# Substitutions in a minibinder against single-stranded DNA binding protein

Target, single-stranded DNA binding protein: MADNELTVANGNNFAANGANAVSHFFNTDTMDGKMALYNAMQTADKVDEHLNEPLHVTNVLAQAIEVANQETGEIDSSTRVVIHAEEGDFAAASPALAHAFGNLFAIFGTPDTWDHPLVLKVVEKKSRRGFKFYDLELVSEKDRG

Starting 63-residue minibinder: DIDRDEQEFLREMKAEYQRLMREYNSATDEAKRAEARRKIDDLRQEFVEDYLGDPAFFEANVA

This is the structural model for those sequences.
């Protein structure tokens, strides 16, 4: 096997994507799992339109991508994250969000080990320089209304 | 657009880090080298405090 074979993510290395790496927890031994992965990669809505909404998350994927500045044409590396939830698929280009999920998985285990969906919100935070970024909040049972 | 804000933030942090590393590497006296190192340490600490609190994320995405 080549040294650059993809590692299926566990909680400790989800955010550590190498070139050509796709981290996910779908069961690709089945056609249903393959289809779910493909659809999540292709047809996700935007995360920033669903901030502060409780999501019943059952899977997450992360993919190394390149993003352009539309005005300058400069190319940067980034990470596309797709949140696979009962409510749908929601994507963002955000290394920070990928890292936040990696931290979450280190505590709760990876999605393939969960008996029930994790209920969480994606929230907006702001750096001291005024830049917005994503973070995660788990929804407590008292607040699940 | 939060995705674009994050992209711009990381680009700004990378550019500032690279500029400070050039100052550090080109410094011809200890006072200038120490000042550049202090600025690098300050940048790293700002990133860690504001942005997920993780030095590994800084190393992967900025440095």
């Amino acid at each position: 096997m080549a040294d650059n074979e993809l590692t299926v993510a566990n909680g400790n290395n989800f955010a550590a994507n190498g070139a050509n790496a796709v981290s996910h927890f779908f069961n690709t031994d089945t056609m249903d799992g393959k289809m779910a992965l493909y659809n999540a990669m292709q047809t996700a809505d935007k995360v920033d339109e669903h901030l502060n909404e409780p999501l019943h998350v059952t899977n997450v994927l992360a993919q190394a991508i390149e993003v352009a500045n539309q005005e300058t044409g400069e190319i940067d590396s980034s990470t596309r994250v797709v949140i696979h939830a009962e409510e749908g698929d929601f994507a963002a280009a955000s290394p920070a969000l990928a890292h936040a999920f990696g931290n979450l998985f280190a505590i709760f285990g990876t999605p393939d080990t969960w008996d029930h969906p994790l209920v969480l919100k994606v929230v907006e935070k702001k750096s001291r320089r005024g830049f917005k970024f994503y973070d995660l909040e788990l929804v407590s049972e008292k607040d699940r209304g | 657009d939060i995705d674009r804000d994050e992209q711009e933030f990381l680009r700004e942090m990378k550019a500032e880090y690279q500029r400070l590393m050039r100052e550090y590497n080109s410094a011809t006296d200890e006072a200038k080298r120490a000042e550049a190192r202090r600025k690098i340490d300050d940048l790293r600490q700002e990133f860690v405090e504001d942005y997920l609190g993780d030095p590994a994320f800084f190393e992967a995405n900025v440095a």

The site included the target's Ala92 to His99 segment, its strand residues Phe131 to Tyr134, and a loop bearing Arg128 and Arg129. Binder helix 1 lay against the strands, helix 2 faced the arginines, and the following loop and helix 3 met target His99. All structures and effects on binding described here came from computation, not from experiment.

## Ile2Met + Glu6Arg

Binder Ile2 rested against target Glu124 and Lys132 to Tyr134, while Glu6 hydrogen-bonded to target Ser94 and the Ala96 backbone. The mutant was predicted to be strongly deleterious. It could not be placed reliably on the target. Arginine probably could not replace glutamate as a hydrogen-bond acceptor, although Met2 may have contributed.

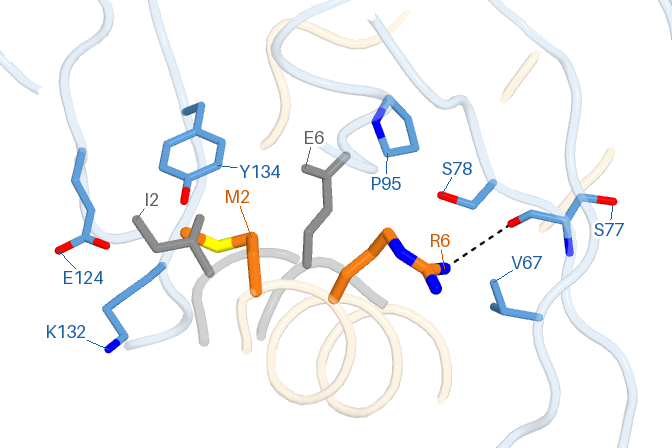
Glu6Arg + Ile2Met near target Pro95, Lys132 and Tyr134, with old side chains gray, new ones orange and target residues blue. Each close-up shows one of several predicted models, with close polar atoms joined by dashes; the description keeps to bonds found in a majority of the models.

## Asp50Asn

In binder helix 2, Asp50 touched target Ser127 and held Arg128 through a salt bridge and a hydrogen bond to its backbone. By the model, the mutant was less likely to bind. Asn50 kept the hydrogen bond but lost the salt bridge, suggesting that the charge mattered.

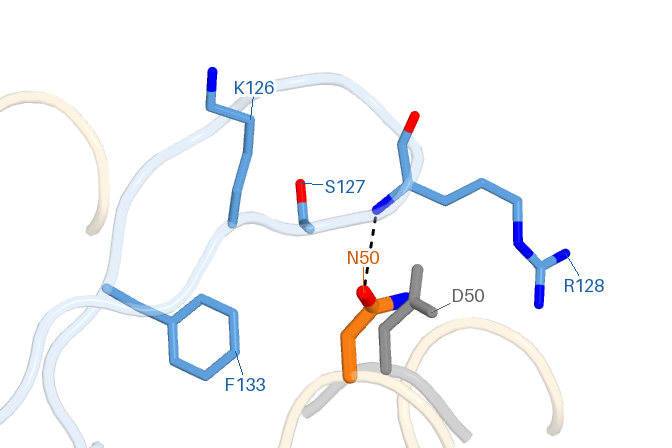
Asp50Asn beside target Ser127 and Arg128.

## Glu8Asp + Tyr51His

Binder Glu8 (helix 1) contacted target Phe131, and Tyr51 (helix 2) lay against target Ala96 and Phe133. The pair was predicted to be neutral and was not kept. His51 lost Ala96, but both smaller residues still reached their phenylalanines, which may have sufficed.

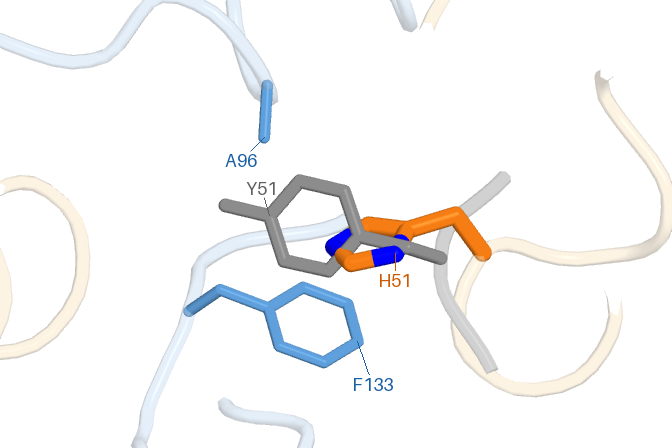
Tyr51His with target Ala96 and Phe133.

## Phe57Met

Phe57, in binder helix 3, covered target Pro95, Ala96 and His99. Methionine was predicted to be beneficial, and this mutant became the working design. Met57 touched only His99, so the contacts did not readily explain the gain; a flexible side chain may have fitted the target helix more easily.

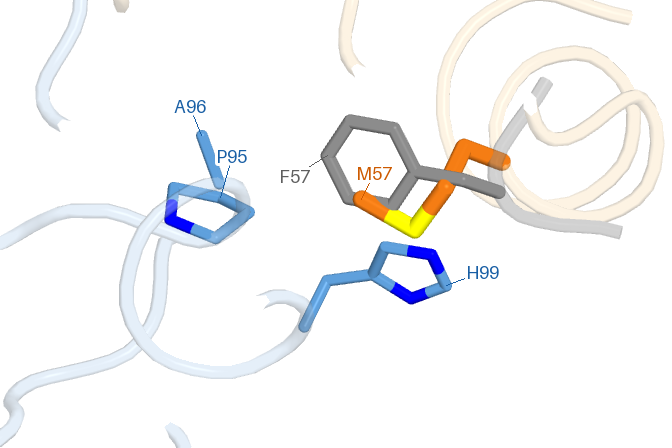
Phe57Met against target Pro95, Ala96 and His99.

## Leu43Phe

Leu43, in binder helix 2, only grazed target Arg129. The model made this mutant less likely to bind. Phe43 found no lasting partner on the target, and binder Glu12 lost its salt bridge to Arg129. The larger ring may have shifted the binder's helices.

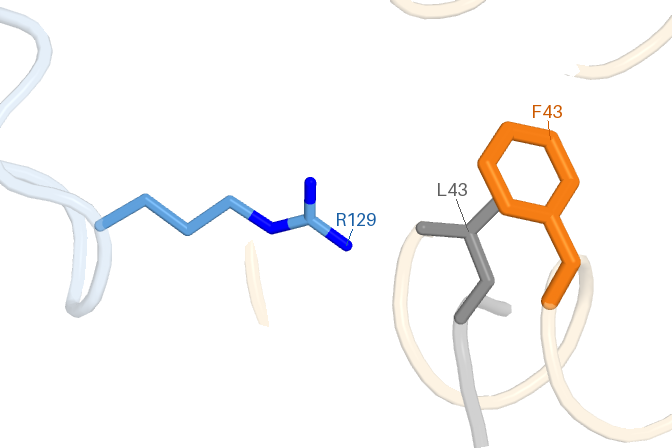
Leu43Phe near target Arg129.

## Asp3Glu + Leu52Thr

Binder Asp3 sat against target Ala92 and hydrogen-bonded to Tyr134 and the Ala93 backbone; Leu52, in the binder loop, touched target Ala96 and His99. Together the substitutions were predicted to be beneficial, and both were carried forward. Glu3 lost the bond to Tyr134, while Thr52 kept the same neighbors as leucine. The contacts offered no clear explanation, and neither substitution could be credited alone.

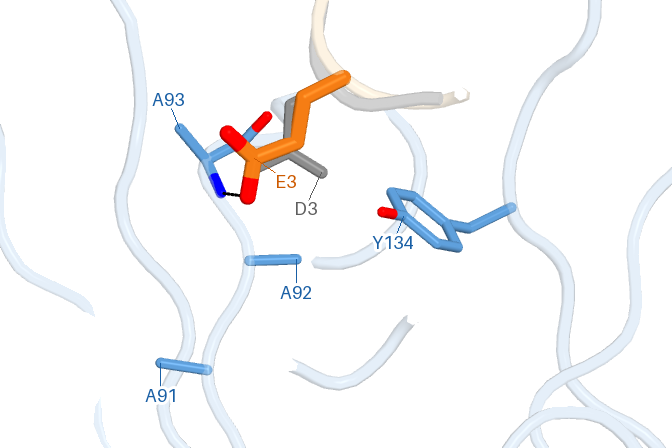
Asp3Glu among target Ala92, Ala93 and Tyr134.

## Met13Gln

Met13, in binder helix 1, leaned on target Arg129. Predicted binding was essentially unchanged, and methionine stayed. Gln13 hardly reached the arginine, which exchanged its salt bridge with binder Glu12 for one with Asp50, perhaps in compensation.

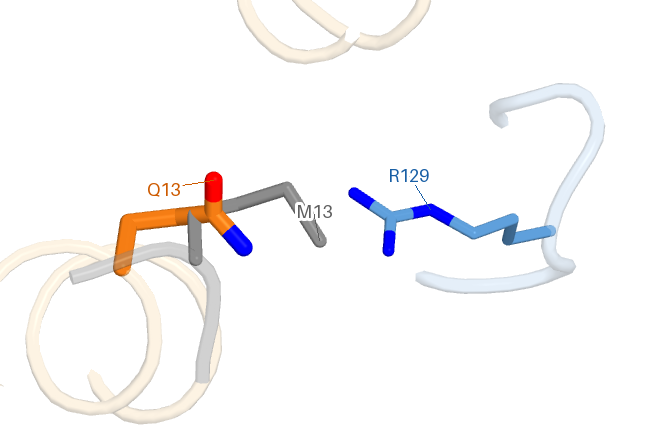
Met13Gln beside target Arg129.

## Glu3Asp + Glu46Lys

Binder Glu3 contacted target Ala92, Ala93 and Tyr134, while Glu46 (helix 2) touched target Arg128 and paired with Arg129. This combination was predicted to be deleterious. Asp3 regained the Tyr134 hydrogen bond, but Lys46 made no persistent target contact. A positive charge facing two arginines was a plausible cause, though it was not tested alone.

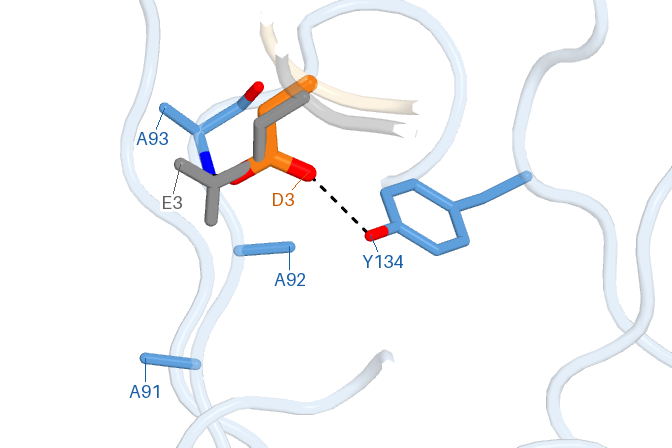
Glu3Asp with target Ala92, Ala93 and Tyr134.

## Asp54Glu

Asp54, in the binder loop, hydrogen-bonded to target His99. Lengthening it left the design less likely to bind, by the model. Glu54 still touched the histidine but lost the bond, probably because the extra methylene misplaced the carboxylate.

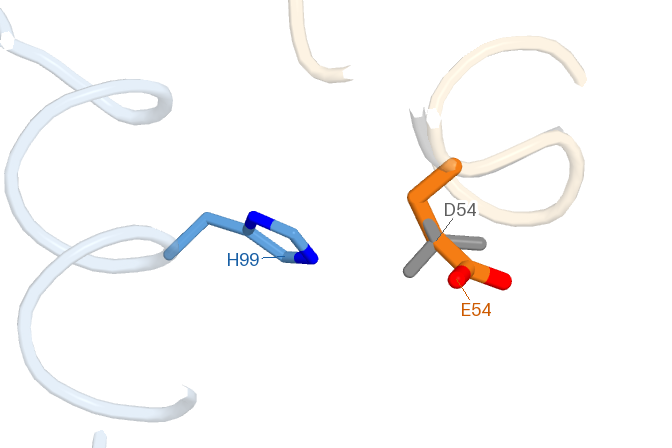
Asp54Glu next to target His99.

## Glu3Asp + Phe9Tyr + Arg19Ala

In binder helix 1, Glu3 met target Ala92, Ala93 and Tyr134, Phe9 lay on target Phe131 and Phe133, and Arg19 had no regular target partner. The mutant was more likely to bind, by the model, and became the working design. Asp3 restored the Tyr134 hydrogen bond despite lying near target Asp48, Tyr9 kept both aromatic contacts, and Ala19 stayed off the interface. The restored bond, or less positive charge on a binder facing arginines, might have helped, but the contributions were not separated.

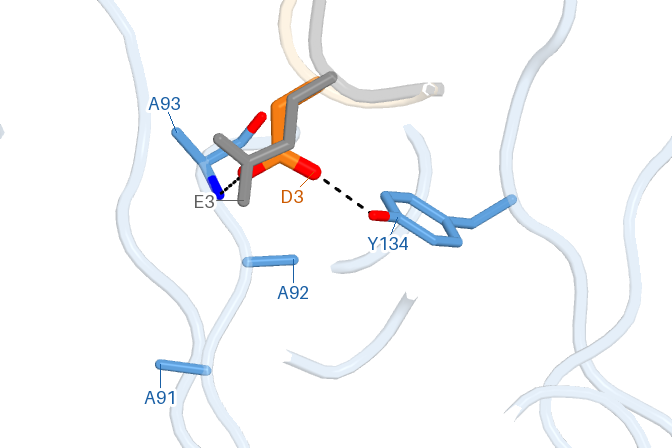
Glu3Asp alongside target Ala91 to Ala93 and Tyr134.

## Asp50Gln + Met57Leu

Binder Asp50 formed a salt bridge with target Arg128, and Met57 by now touched target Pro95 as well as His99. The predicted effect was strongly deleterious. Gln50 kept the hydrogen bond to the Arg128 backbone without the salt bridge, and Leu57 lost Pro95. As with Asp50Asn, the missing charge was a likely factor, though leucine may have added to the cost.

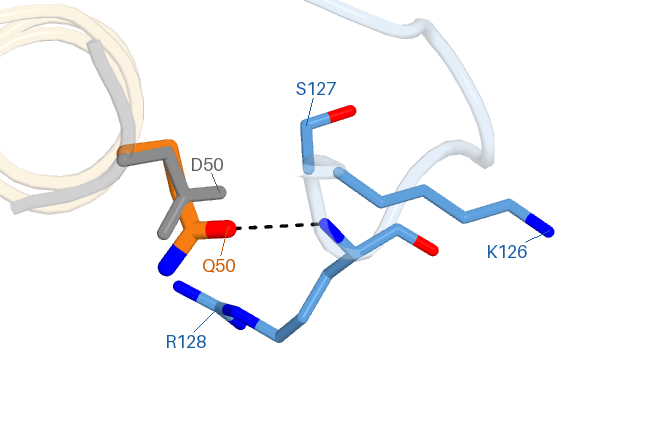
Asp50Gln near target Lys126, Ser127 and Arg128.

## Tyr9Phe + Glu12Gln

Binder Tyr9 contacted target Phe131 and Phe133; Glu12 touched target Phe131 and paired with Arg129. The substitutions were predicted to be neutral and were not adopted. The phenylalanine contacts survived, while the salt bridge did not. Neither the hydroxyl nor this charge seemed essential, perhaps because binder Glu16 and Glu46 also engaged Arg129.

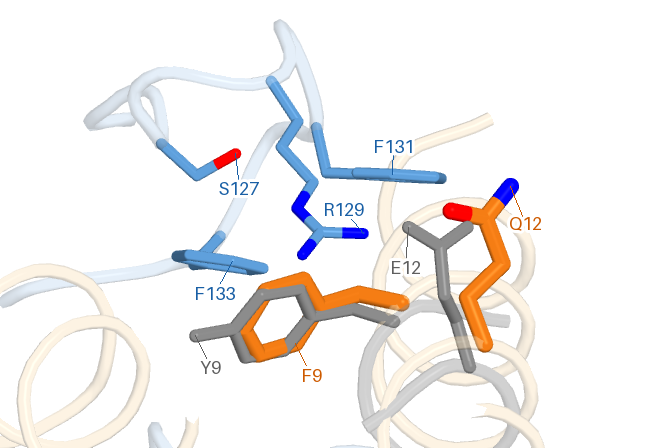
Tyr9Phe + Glu12Gln with target Arg129, Phe131 and Phe133.

## Asp5Trp + Tyr9Leu

Binder Asp5 lay against target Phe131 and hydrogen-bonded to the Lys132 backbone, while Tyr9 spanned target Phe131 and Phe133. According to the model, this mutant was less likely to bind. Trp5 stayed in contact but lost the hydrogen bond, and Leu9 reached only Phe131. Either loss could have outweighed the new backbone hydrogen bonds made by binder Ile2 and Glu6.

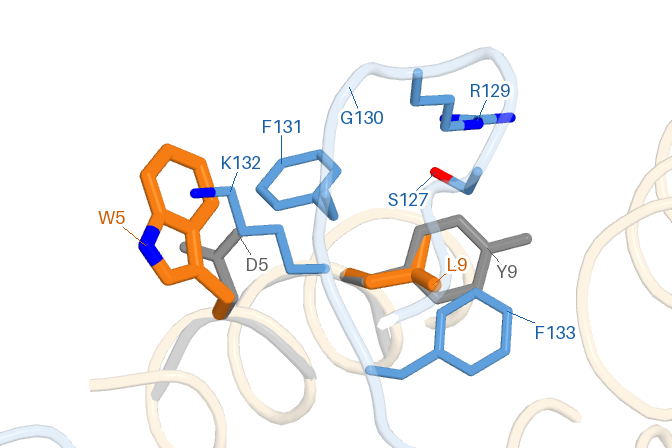
Asp5Trp + Tyr9Leu against target Phe131, Lys132 and Phe133.

## Glu6Gln + Arg11Tyr

Binder Glu6 hydrogen-bonded to target Ser94 and the Ala96 backbone; Arg11 touched target Asn69 and formed a salt bridge with Asp76. The pair was predicted to be deleterious. Gln6 retained both bonds, whereas Tyr11 contacted target Thr72 instead of arginine's partners. The lost salt bridge, or weaker hydrogen bonds from a neutral amide, may have been responsible.

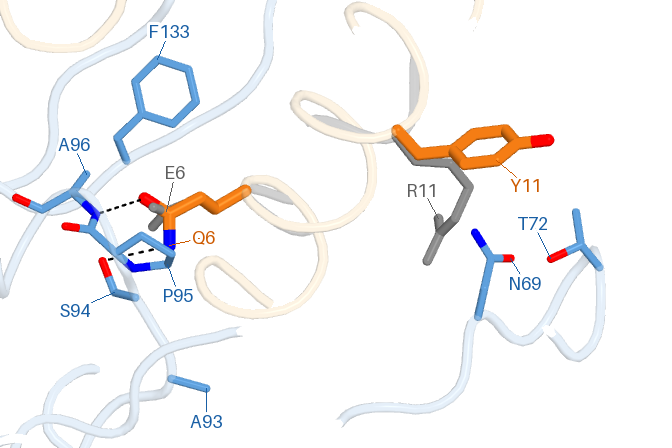
Glu6Gln + Arg11Tyr near target Asn69, Thr72, Ser94 and Ala96.

## Glu49Lys

Glu49, in binder helix 2, formed a salt bridge with target Arg128. Reversing its charge was predicted to be neutral, and glutamate was retained. Lys49 sat near the like-charged arginine without evident cost, suggesting that binder Asp50 was that residue's more important partner.

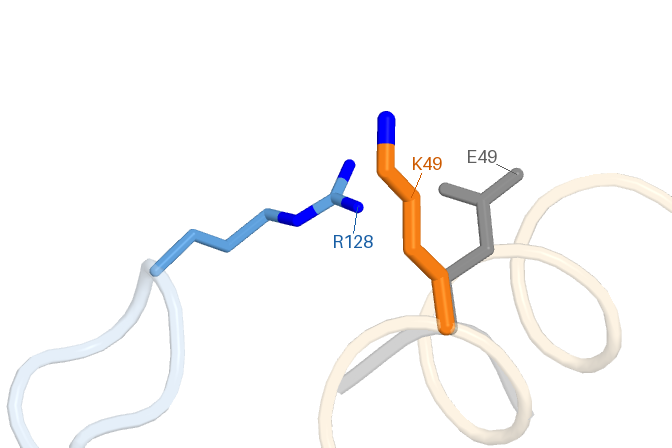
Glu49Lys beside target Arg128.

## Ile2Leu + Glu6Leu + Glu46Thr

Binder Ile2 nestled among target Leu51, Glu124 and Lys132 to Tyr134, Glu6 bonded to target Ser94 and Ala96, and Glu46 paired with target Arg129. The mutant was far less likely to bind, by the model. No dependable binding arrangement emerged. Leucine's side chain could not supply the hydrogen bonds of Glu6, a plausible cause, although the other substitutions may have shared the blame.

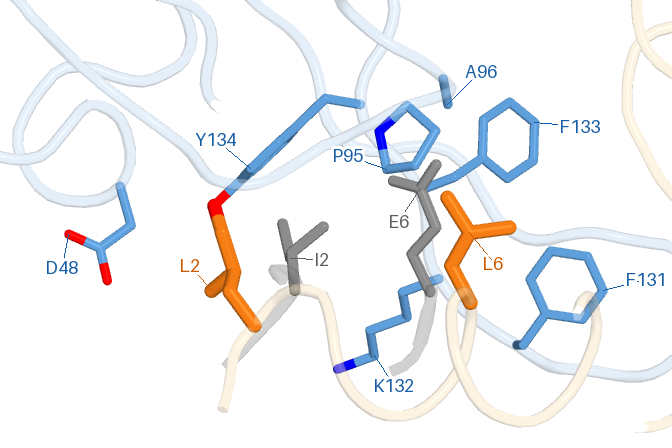
Glu6Leu + Ile2Leu near target Ala96 and Phe131 to Tyr134.

## The final design and its interface

The best design carried Phe9Tyr + Arg19Ala + Leu52Thr + Phe57Met, with position 3 back at aspartate. By the model, it was far more likely to bind than the starting design, and its interface was predicted with confidence.

Final sequence: DIDRDEQEYLREMKAEYQALMREYNSATDEAKRAEARRKIDDLRQEFVEDYTGDPAMFEANVA

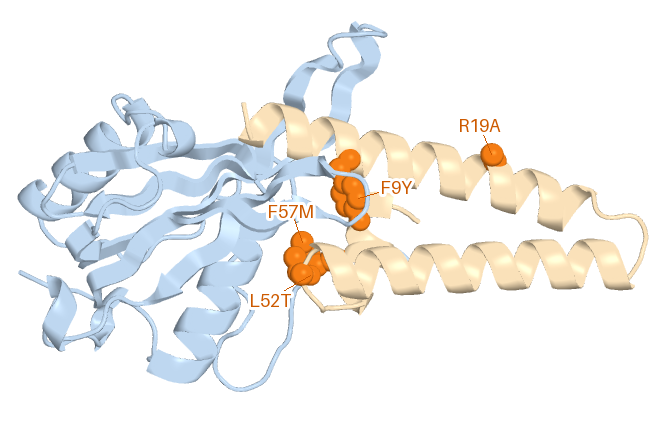
The final complex, with the target pale blue, the binder pale orange and side chains that differ from the start as orange spheres.

The predictions favored a binder helix 1 that combined hydrogen-bond acceptors with nonpolar packing. Its carboxylates at positions 3, 5 and 6 met the target backbone at Ala93, Lys132 and Ala96, respectively. Binder Ile2 and an aromatic ring at position 9 covered the target's Phe131 to Tyr134 strand, and binder Arg11 paired with target Asp76.

Further along the binder, they favored Asp50, and probably Glu46, facing the target arginines, with a short aspartate at 54 and methionine at 57 against target His99. The charges at binder positions 12 and 49 appeared dispensable.

The predictions argued against neutralizing binder Asp50, lengthening Asp54 or placing phenylalanine at 43. They also disfavored lysine at 46 and every tested replacement of Glu6, especially arginine or leucine, although that evidence came only from combined substitutions.